# Nanobody variants against a CsbD-like protein

The target was a bacterial CsbD-like domain-containing protein.

Target sequence: MQNNNKSIKDDWVKITRIIKARFKKITDDNIESMEENLELLTDHLQSIYGYTKDRADKELEKLKASIHAATKPKKKVSSKNEVSPNDTQQV

Starting nanobody (numbered sequentially, like the target): EVQLVESGGGLVQPGRSLTLSCAASGFTGSPKFMGWYRQAPGKQRELVAAIALGLTFYADSVKGRFTISRDNAKNSIYLQMNSLRPEDTALYYCFAVPGLRDGTEYWGQGTQVTVSS

Here is the predicted structure of the unmutated complex.
Amino acid sequence: MQNNNKSIKDDWVKITRIIKARFKKITDDNIESMEENLELLTDHLQSIYGYTKDRADKELEKLKASIHAATKPKKKVSSKNEVSPNDTQQV
Amino acid sequence: EVQLVESGGGLVQPGRSLTLSCAASGFTGSPKFMGWYRQAPGKQRELVAAIALGLTFYADSVKGRFTISRDNAKNSIYLQMNSLRPEDTALYYCFAVPGLRDGTEYWGQGTQVTVSS
């Protein structure tokens, strides 16, 4: 229970959604075929959108900021969950 | 079968450094999303650092002190933890998600990091 929080699946969904929303020409197949390499994402932006390297780098920085903001850990008030303030009548 | 094996945890004094390692095996290809979560007693599990599609992400509380890296040849990720503080004390879990089509969450068993005088 207490280790059931924002799952990594939630963060993964947010990251992929932000990428696709910002770069609508990037498909699920593009994402699935990428290696874990930032240079390949930059290459994809240049290839698919015709961006210059400088433009692709700028767009990537904006993307990173958006993803960082969306995946930041959030402190929920759930640490004060449903523990009733007056749950015991018996001392 | 898929396995994530963490190592490198331990007891250290504040201000010291540790490097955590996570070796991934049994995946078809390289997982697209890998990283570290941690959980302190009585707290919710929180993301510490991650790599997704070559992009690195850090919790604000560790930014500038921790560095995540990946060695695709060894299918492993590492967490360099510098300037450790008592509040970094937690069980650190490696995680991986293969990709969009296989979004299964895989978790390691965790490695304990304790920062205390």
């Amino acid at each position: 229970m207490q280790n059931n929080n924002k799952s990594i699946k939630d963060d993964w969904v947010k990251i992929t959604r932000i990428i696709k929303a910002r770069f609508k020409k990037i498909t699920d197949d593009n994402i699935e075929s990428m290696e874990e390499n930032l240079e390949l994402l930059t290459d994809h932006l240049q290839s698919i959108y015709g961006y210059t390297k400088d433009r692709a780098d700028k767009e990537l920085e904006k993307l990173k900021a958006s993803i960082h903001a969306a995946t930041k850990p959030k402190k929920k008030v759930s640490s004060k969950n449903e523990v009733s303030p007056n749950d015991t009548q018996q001392v | 079968e898929v396995q994530l094996v963490e190592s490198g945890g331990g007891l250290v004094q504040p201000g010291r450094s540790l490097t955590l390692s996570c070796a991934a095996s049994g995946f078809t290809g390289s997982p697209k999303f890998m990283g570290w979560y941690r959980q302190a007693p009585g707290k919710q599990r929180e993301l510490v650092a991650a790599i997704a599609l070559g992009l690195t992400f850090y919790a604000d509380s560790v930014k500038g002190r921790f560095t995540i890296s990946r060695d695709n040849a060894k299918n492993s990720i590492y967490l360099q933890m510098n300037s450790l503080r008592p509040e970094d004390t937690a069980l650190y879990y490696c995680f991986a998600v293969p990709g969009l089509r296989d979004g299964t969450e895989y978790w390691g068993q965790g490695t304990q990091v304790t920062v205390s005088s």

All structures were predicted, and all binding outcomes were computed from them rather than measured.

## Trial 1: Leu55Thr

Binder Leu55, in CDR2, lay against target Leu38 and Lys64. Its replacement by threonine was predicted to bind worse, so the starting design remained the template for further edits. No reliable pose emerged; a short, polar side chain probably filled this groove poorly.

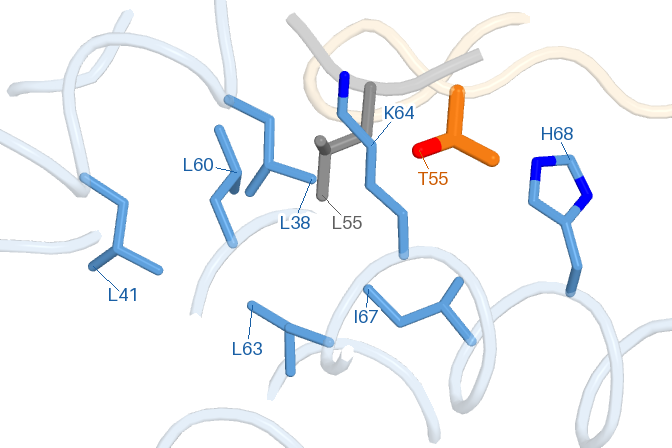
Leu55Thr, with the old side chain gray, the new one orange and target residues, including Leu38 and Lys64, blue. These views use one predicted model apiece and draw its polar contacts as dashes; some don't hold up in repeat predictions, and the text doesn't count them.

## Trial 2: Phe33Tyr

This edit added a hydroxyl to the CDR1 ring that contacted target Ile8, Asp11, Trp12 and Ile15. It was favored by the calculation and became the template. Tyr33 touched the same residues, so the contacts did not explain the gain, although a hydroxyl may suit the neighborhood of Asp11.

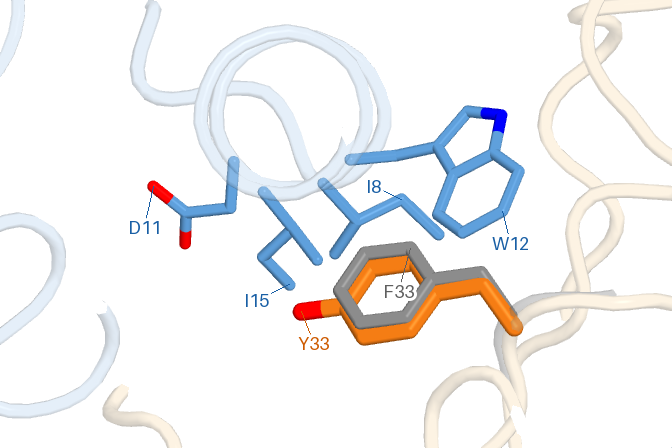
Phe33Tyr among target Ile8, Asp11, Trp12 and Ile15.

## Trial 3: Ala52Phe

CDR2 Ala52, resting on target Trp12 and Ile15, was enlarged to phenylalanine. The result was a predicted loss. The ring kept both partners, but binder Leu53 exchanged target Trp12 and Ile31 for Leu38, suggesting that the bulk displaced its neighbors in this template.

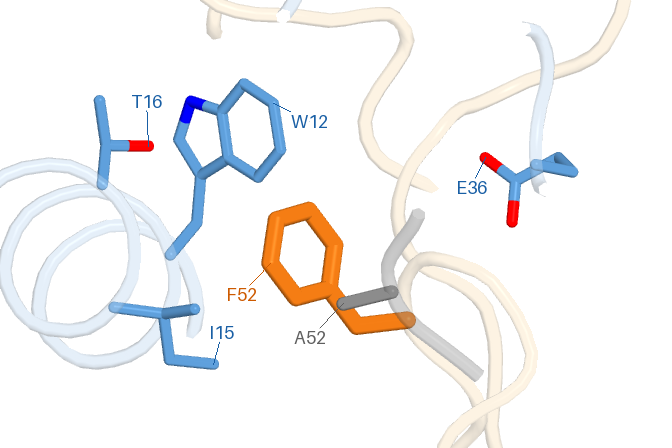
Ala52Phe beside target Trp12 and Ile15.

## Trial 4: Tyr33Thr

Threonine replaced binder Tyr33, which covered target Ile8, Asp11, Trp12 and Ile15. The calculation strongly disfavored the edit. The binder could not be placed with confidence, probably because threonine was too small to cover this largely hydrophobic helix face.

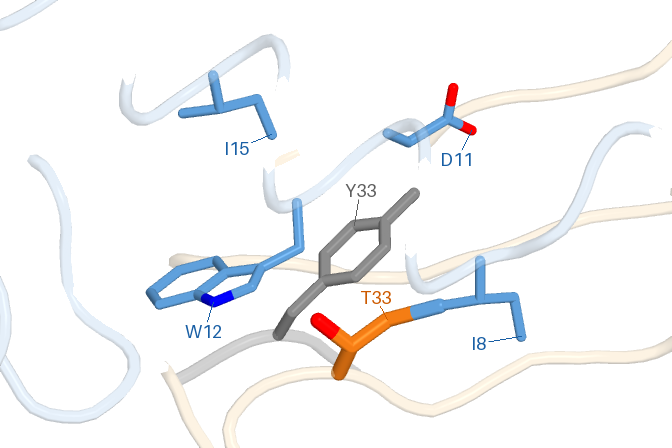
Tyr33Thr with target Ile8, Asp11, Trp12 and Ile15.

## Trial 5: Phe95His

Phe95, at the base of CDR3, leaned on target Ile8 and was changed to histidine. This variant was predicted to bind worse than the template. His95 still reached Ile8, but the pose shifted, and binder Lys32 and Gly54 lost hydrogen bonds to target Met34 and Glu36, respectively. A polar ring was presumably a poorer partner for isoleucine.

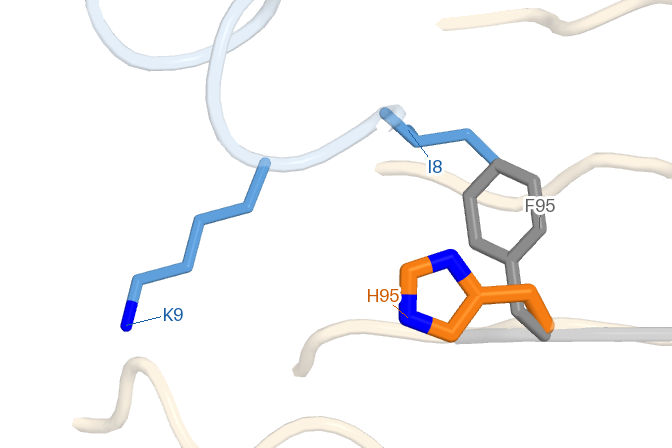
Phe95His near target Ile8 and Lys9, with the old binder superposed on the new pose.

## Trial 6: Arg101Ser

Serine replaced CDR3 Arg101, which formed a salt bridge with target Asp29 and contacted Glu32, partly through a backbone hydrogen bond. Predicted binding was essentially unchanged, and the template was retained. Ser101 hydrogen-bonded to Glu32, and the salt bridge appeared dispensable.

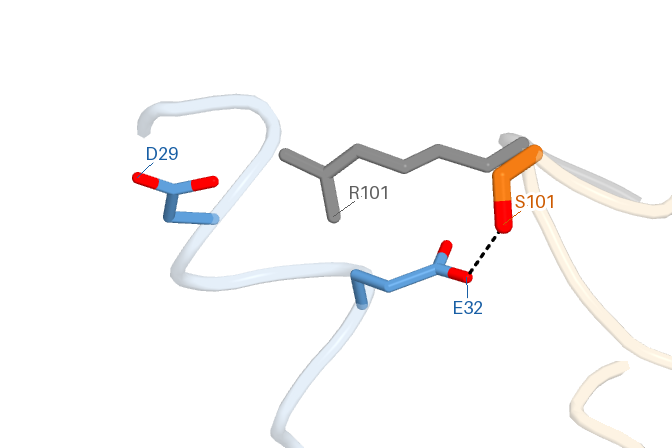
Arg101Ser beside target Asp29 and Glu32.

## Trial 7: Ala52Ser

Binder Ala52, against target Trp12 and Ile15, was changed to serine. The edit was disfavored by the calculation. Ser52 only grazed those residues and Glu36, while binder Gly54 and Gly99 lost backbone hydrogen bonds to the target. A hydroxyl may be costly to bury at this nonpolar spot.

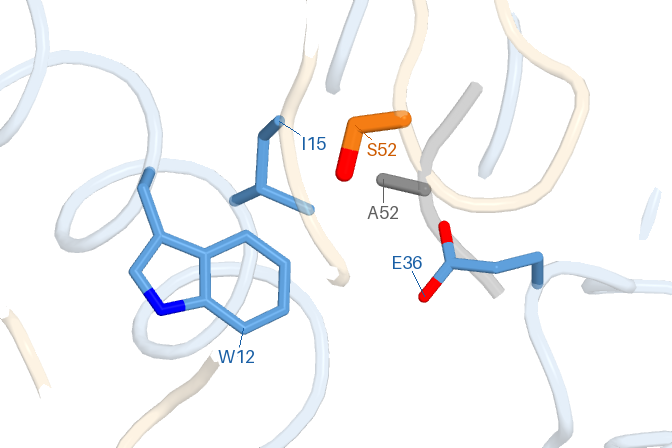
Ala52Ser with target Trp12, Ile15 and Glu36.

## Trial 8: Phe57Asn

CDR2 Phe57, which lay on target Ile67 and His68, became asparagine. A predicted gain followed, and the edit was carried forward. Asn57 stayed against His68 and hydrogen-bonded to it and to target Thr71, while binder Asp60 gained a bond to His68. This stretch of helix seemed to reward polar pairing over aromatic cover.

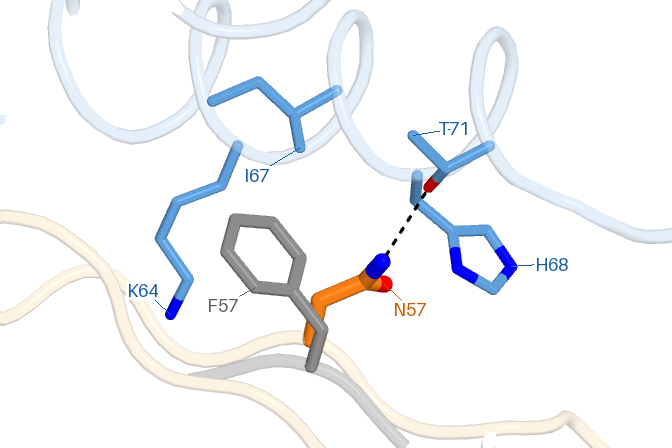
Phe57Asn facing target Ile67, His68 and Thr71.

## Trial 9: Phe95Ala

Binder Phe95, a partner of target Ile8, was trimmed to alanine. Binding was predicted to worsen. Ala95 still met Ile8, but binder Tyr33 no longer did. Thinner hydrophobic cover around Ile8 probably outweighed new polar contacts elsewhere.

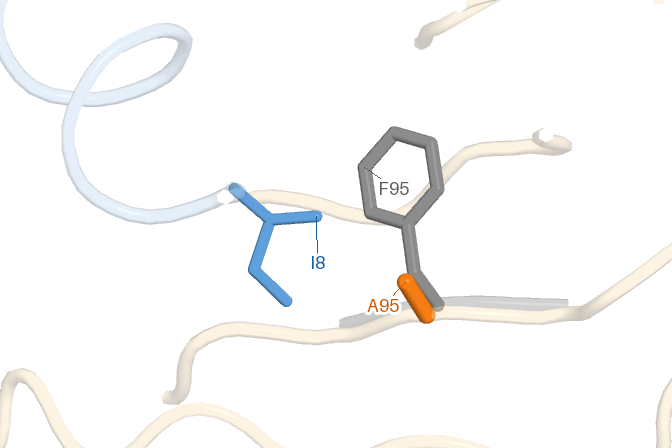
Phe95Ala next to target Ile8.

## Trial 10: Lys32Gly/Asn57Lys/Gly103Pro

Glycine replaced CDR1 Lys32, which rested on target Trp12 and Glu32 and hydrogen-bonded to the backbone of Glu32 and Met34. Lysine replaced Asn57, the partner of target His68 and Thr71, and proline replaced CDR3 Gly103, which brushed target Lys9. Together they gave a large predicted loss and no dependable pose. Removing hydrogen-bonding side chains was a plausible cause, but no single edit could be blamed.

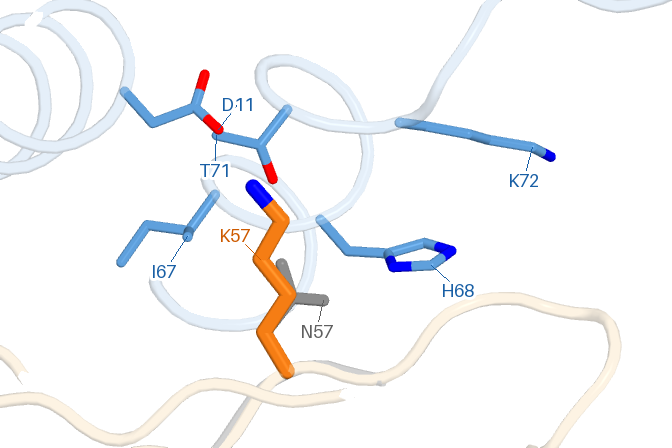
Asn57Lys near target His68 and Thr71, with the variant superposed on the earlier design's pose.

## Trial 11: Arg101Asn

Binder Arg101, which in this template touched target Glu32 and bonded to it through its own backbone, became asparagine. The calculation showed no clear preference, so arginine stayed. Asn101 reproduced both interactions, consistent with the side chain mattering little here.

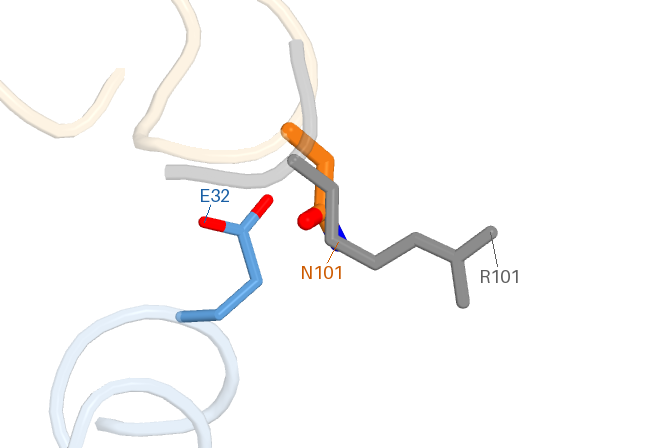
Arg101Asn beside target Glu32.

## Trial 12: Leu53Lys

Lysine was substituted for CDR2 Leu53, which contacted target Met34 and made a backbone hydrogen bond to Glu36. The variant was predicted to bind far worse, and its placement was uncertain. Leu53 had met target Trp12 and Ile31 in earlier models, so the site was probably too hydrophobic for a charge.

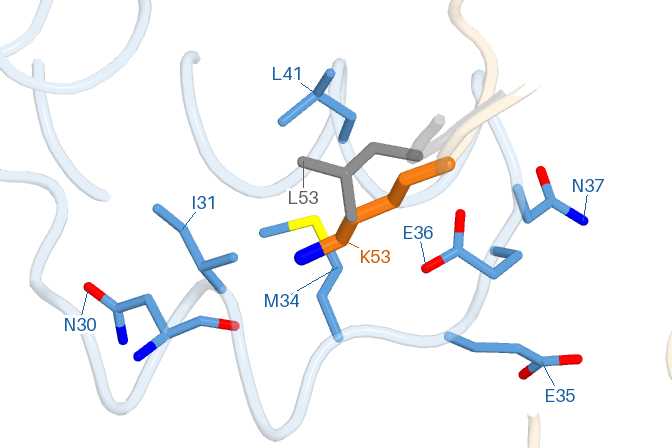
Leu53Lys near target Ile31, Met34 and Glu36, with the variant overlaid on the earlier design's pose.

## Trial 13: Lys32Arg/Asn57Gln/Phe95Met

Binder Lys32, at target Trp12, Glu32 and Met34, became arginine; Asn57, at target His68 and Thr71, became glutamine; and Phe95, at target Ile8, became methionine. The combination was strongly disfavored by the calculation. No trustworthy pose was available to explain why. Each edit kept its broad chemical class, so shape or reach may have mattered at one or more sites.

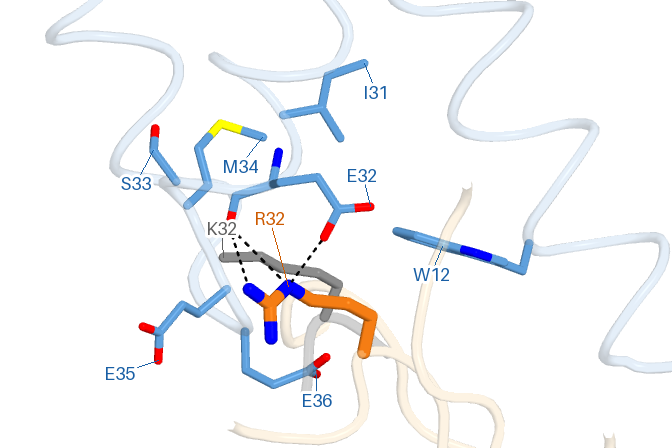
Lys32Arg with target Trp12, Glu32 and Met34.

## Trial 14: Pro31Leu/Leu100Ile/Gly103Ile

CDR1 Pro31, which skimmed target Glu36, became leucine. In CDR3, isoleucine replaced both Leu100, which sat against target Trp12, Thr16, Asp28 and Ile31, and Gly103, which scarcely reached target Lys9. The variant was predicted to bind better and became the template.

Leu31 remained peripheral, Ile100 gave up Trp12 but kept its other contacts, and Ile103 now lay against Lys9. Binder Lys32 added a salt bridge with target Glu36 and a hydrogen bond to the Ile31 backbone. The added packing and bonds may both have helped, but the edits were not tested separately.

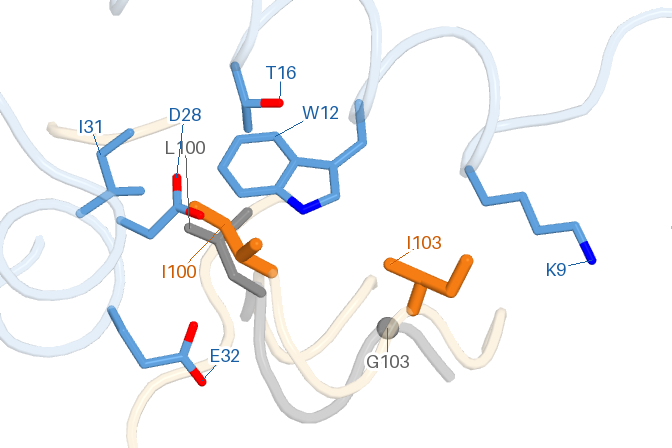
Leu100Ile/Gly103Ile with target Lys9, Trp12, Thr16, Asp28 and Ile31.

## Trial 15: Leu31Pro/Lys32Arg/Val97Glu

Binder Leu31, near target Glu36, reverted to proline, and Lys32, bonded to target Ile31, Glu32, Met34 and Glu36, became arginine. CDR3 Val97, against target Ile8 and Trp12, became glutamate. The predicted loss was large, and the pose was unresolved. A carboxylate between hydrophobic residues was a likely liability, though its effect was not isolated.

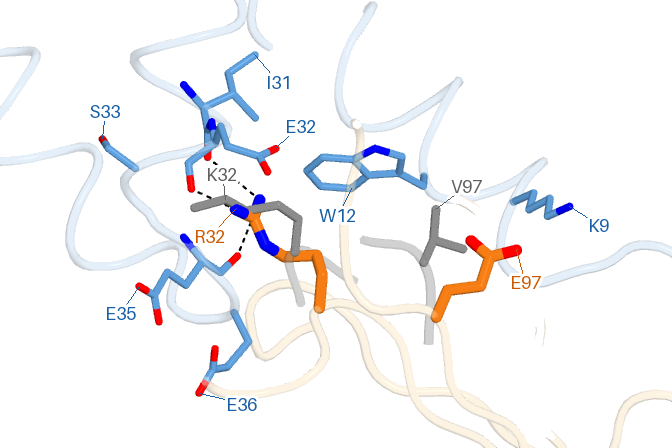
Lys32Arg/Val97Glu near target Lys9, Trp12, Glu32 and Glu36.

## Trial 16: Ser30Tyr

CDR1 Ser30, which had no consistent target contact, was changed to tyrosine. The calculation heavily disfavored this edit. Tyr30 reached target Glu35 and Glu36, but binder Lys32 lost its bonds to target Ile31 and Glu36, and binder Leu53 lost its backbone bond to Glu36. The ring apparently gained contact at the expense of more valuable polar interactions.

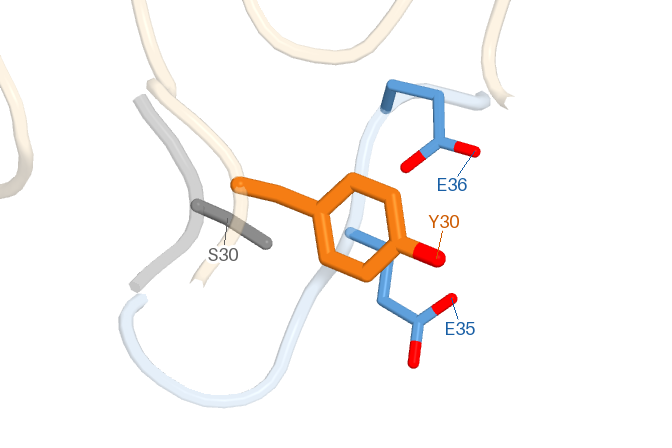
Ser30Tyr beside target Glu35 and Glu36.

## Trial 17: Asn57Gly

This edit removed the binder side chain that hydrogen-bonded to target His68 and Thr71. Far worse binding was predicted. Gly57 made no lasting contact, and binder Tyr58 and Asp60 also lost their bonds to His68, suggesting that asparagine supported a wider polar network.

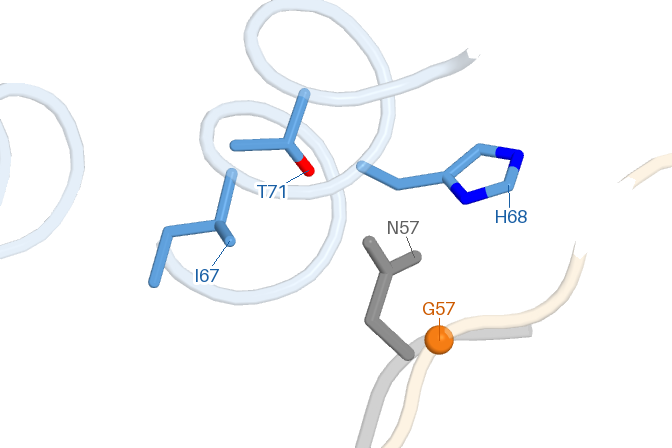
Asn57Gly facing target Ile67, His68 and Thr71.

## Trial 18: Tyr33Lys

Binder Tyr33, now against target Ile8, Trp12 and Ile15, was replaced by lysine. A large predicted loss resulted, with no convincing pose. Even with target Asp11 nearby, a flexible, charged chain seemed unable to substitute for an aromatic ring.

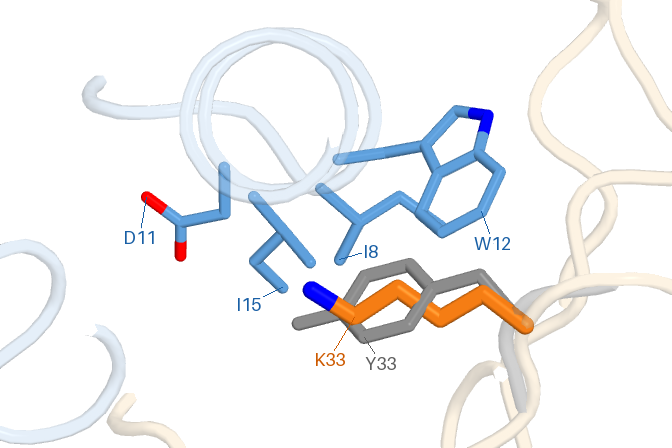
Tyr33Lys among target Ile8, Asp11, Trp12 and Ile15, with the variant superposed on the earlier design's pose.

## Trial 19: Lys32Arg/Ala52Phe/Arg101Ser

Arginine replaced binder Lys32, which engaged target Trp12 and the Ile31–Glu36 stretch. Phenylalanine replaced Ala52, only lightly touching target Trp12 and Glu36, and serine replaced Arg101, paired with target Asp29. Predicted binding stayed about level, and the template was kept.

Arg32 preserved most of the lysine's interactions, Phe52 met target Trp12, Ile15 and Ile67, and Ser101 bonded to target Glu32. Ala52Phe, disfavored alone in an earlier template, thus appeared to depend on context or to be offset by its companions.

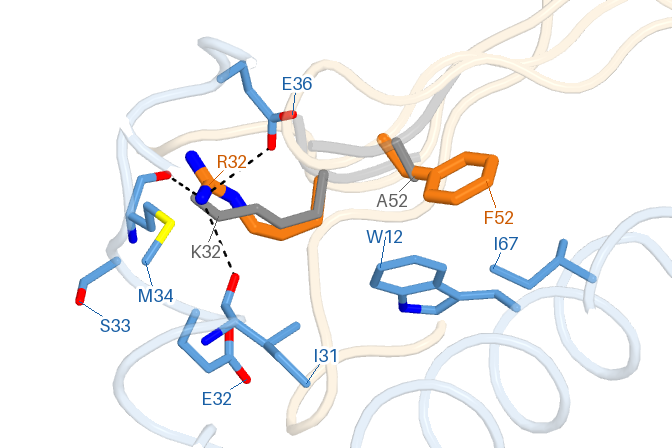
Lys32Arg/Ala52Phe with target Trp12, Glu32, Glu36 and Ile67.

## Final design: Pro31Leu/Phe33Tyr/Phe57Asn/Leu100Ile/Gly103Ile

The best design was that of trial 14, which included the edits from trials 2 and 8. It was predicted to bind far better than the starting nanobody, with a confidently modelled interface.

Final sequence: EVQLVESGGGLVQPGRSLTLSCAASGFTGSLKYMGWYRQAPGKQRELVAAIALGLTNYADSVKGRFTISRDNAKNSIYLQMNSLRPEDTALYYCFAVPGIRDITEYWGQGTQVTVSS

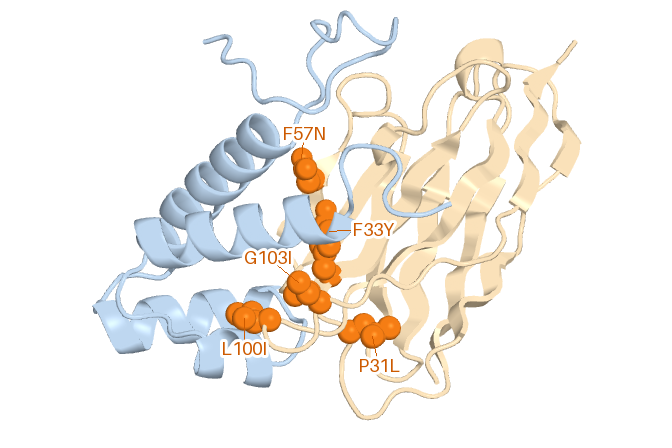
The final complex, with the target pale blue, the binder pale orange and side chains differing from the start as orange spheres.

The predictions favored hydrophobic cover of target Ile8, Trp12 and Ile15, supplied by an aromatic ring at binder position 33, preferably tyrosine, and by phenylalanine at 95, alongside Val97. Leucine was preferred at binder positions 53 and 55, the latter facing target Leu38, Leu41, Leu60 and Leu63. Binder Leu31, Ile100 and Ile103 were supported only as a set.

At the polar sites, the predictions favored asparagine at binder position 57, bonding to target His68 and Thr71. The best models also kept a long, positive side chain at 32, reaching the target backbone and Glu36, whereas position 101 tolerated smaller polar residues. The changes to avoid, by these calculations, were loss of the ring at 33, small or polar replacements at 55 and 95, lysine at 53, glycine at 57, a bulky ring at 30, and serine or phenylalanine introduced alone at 52.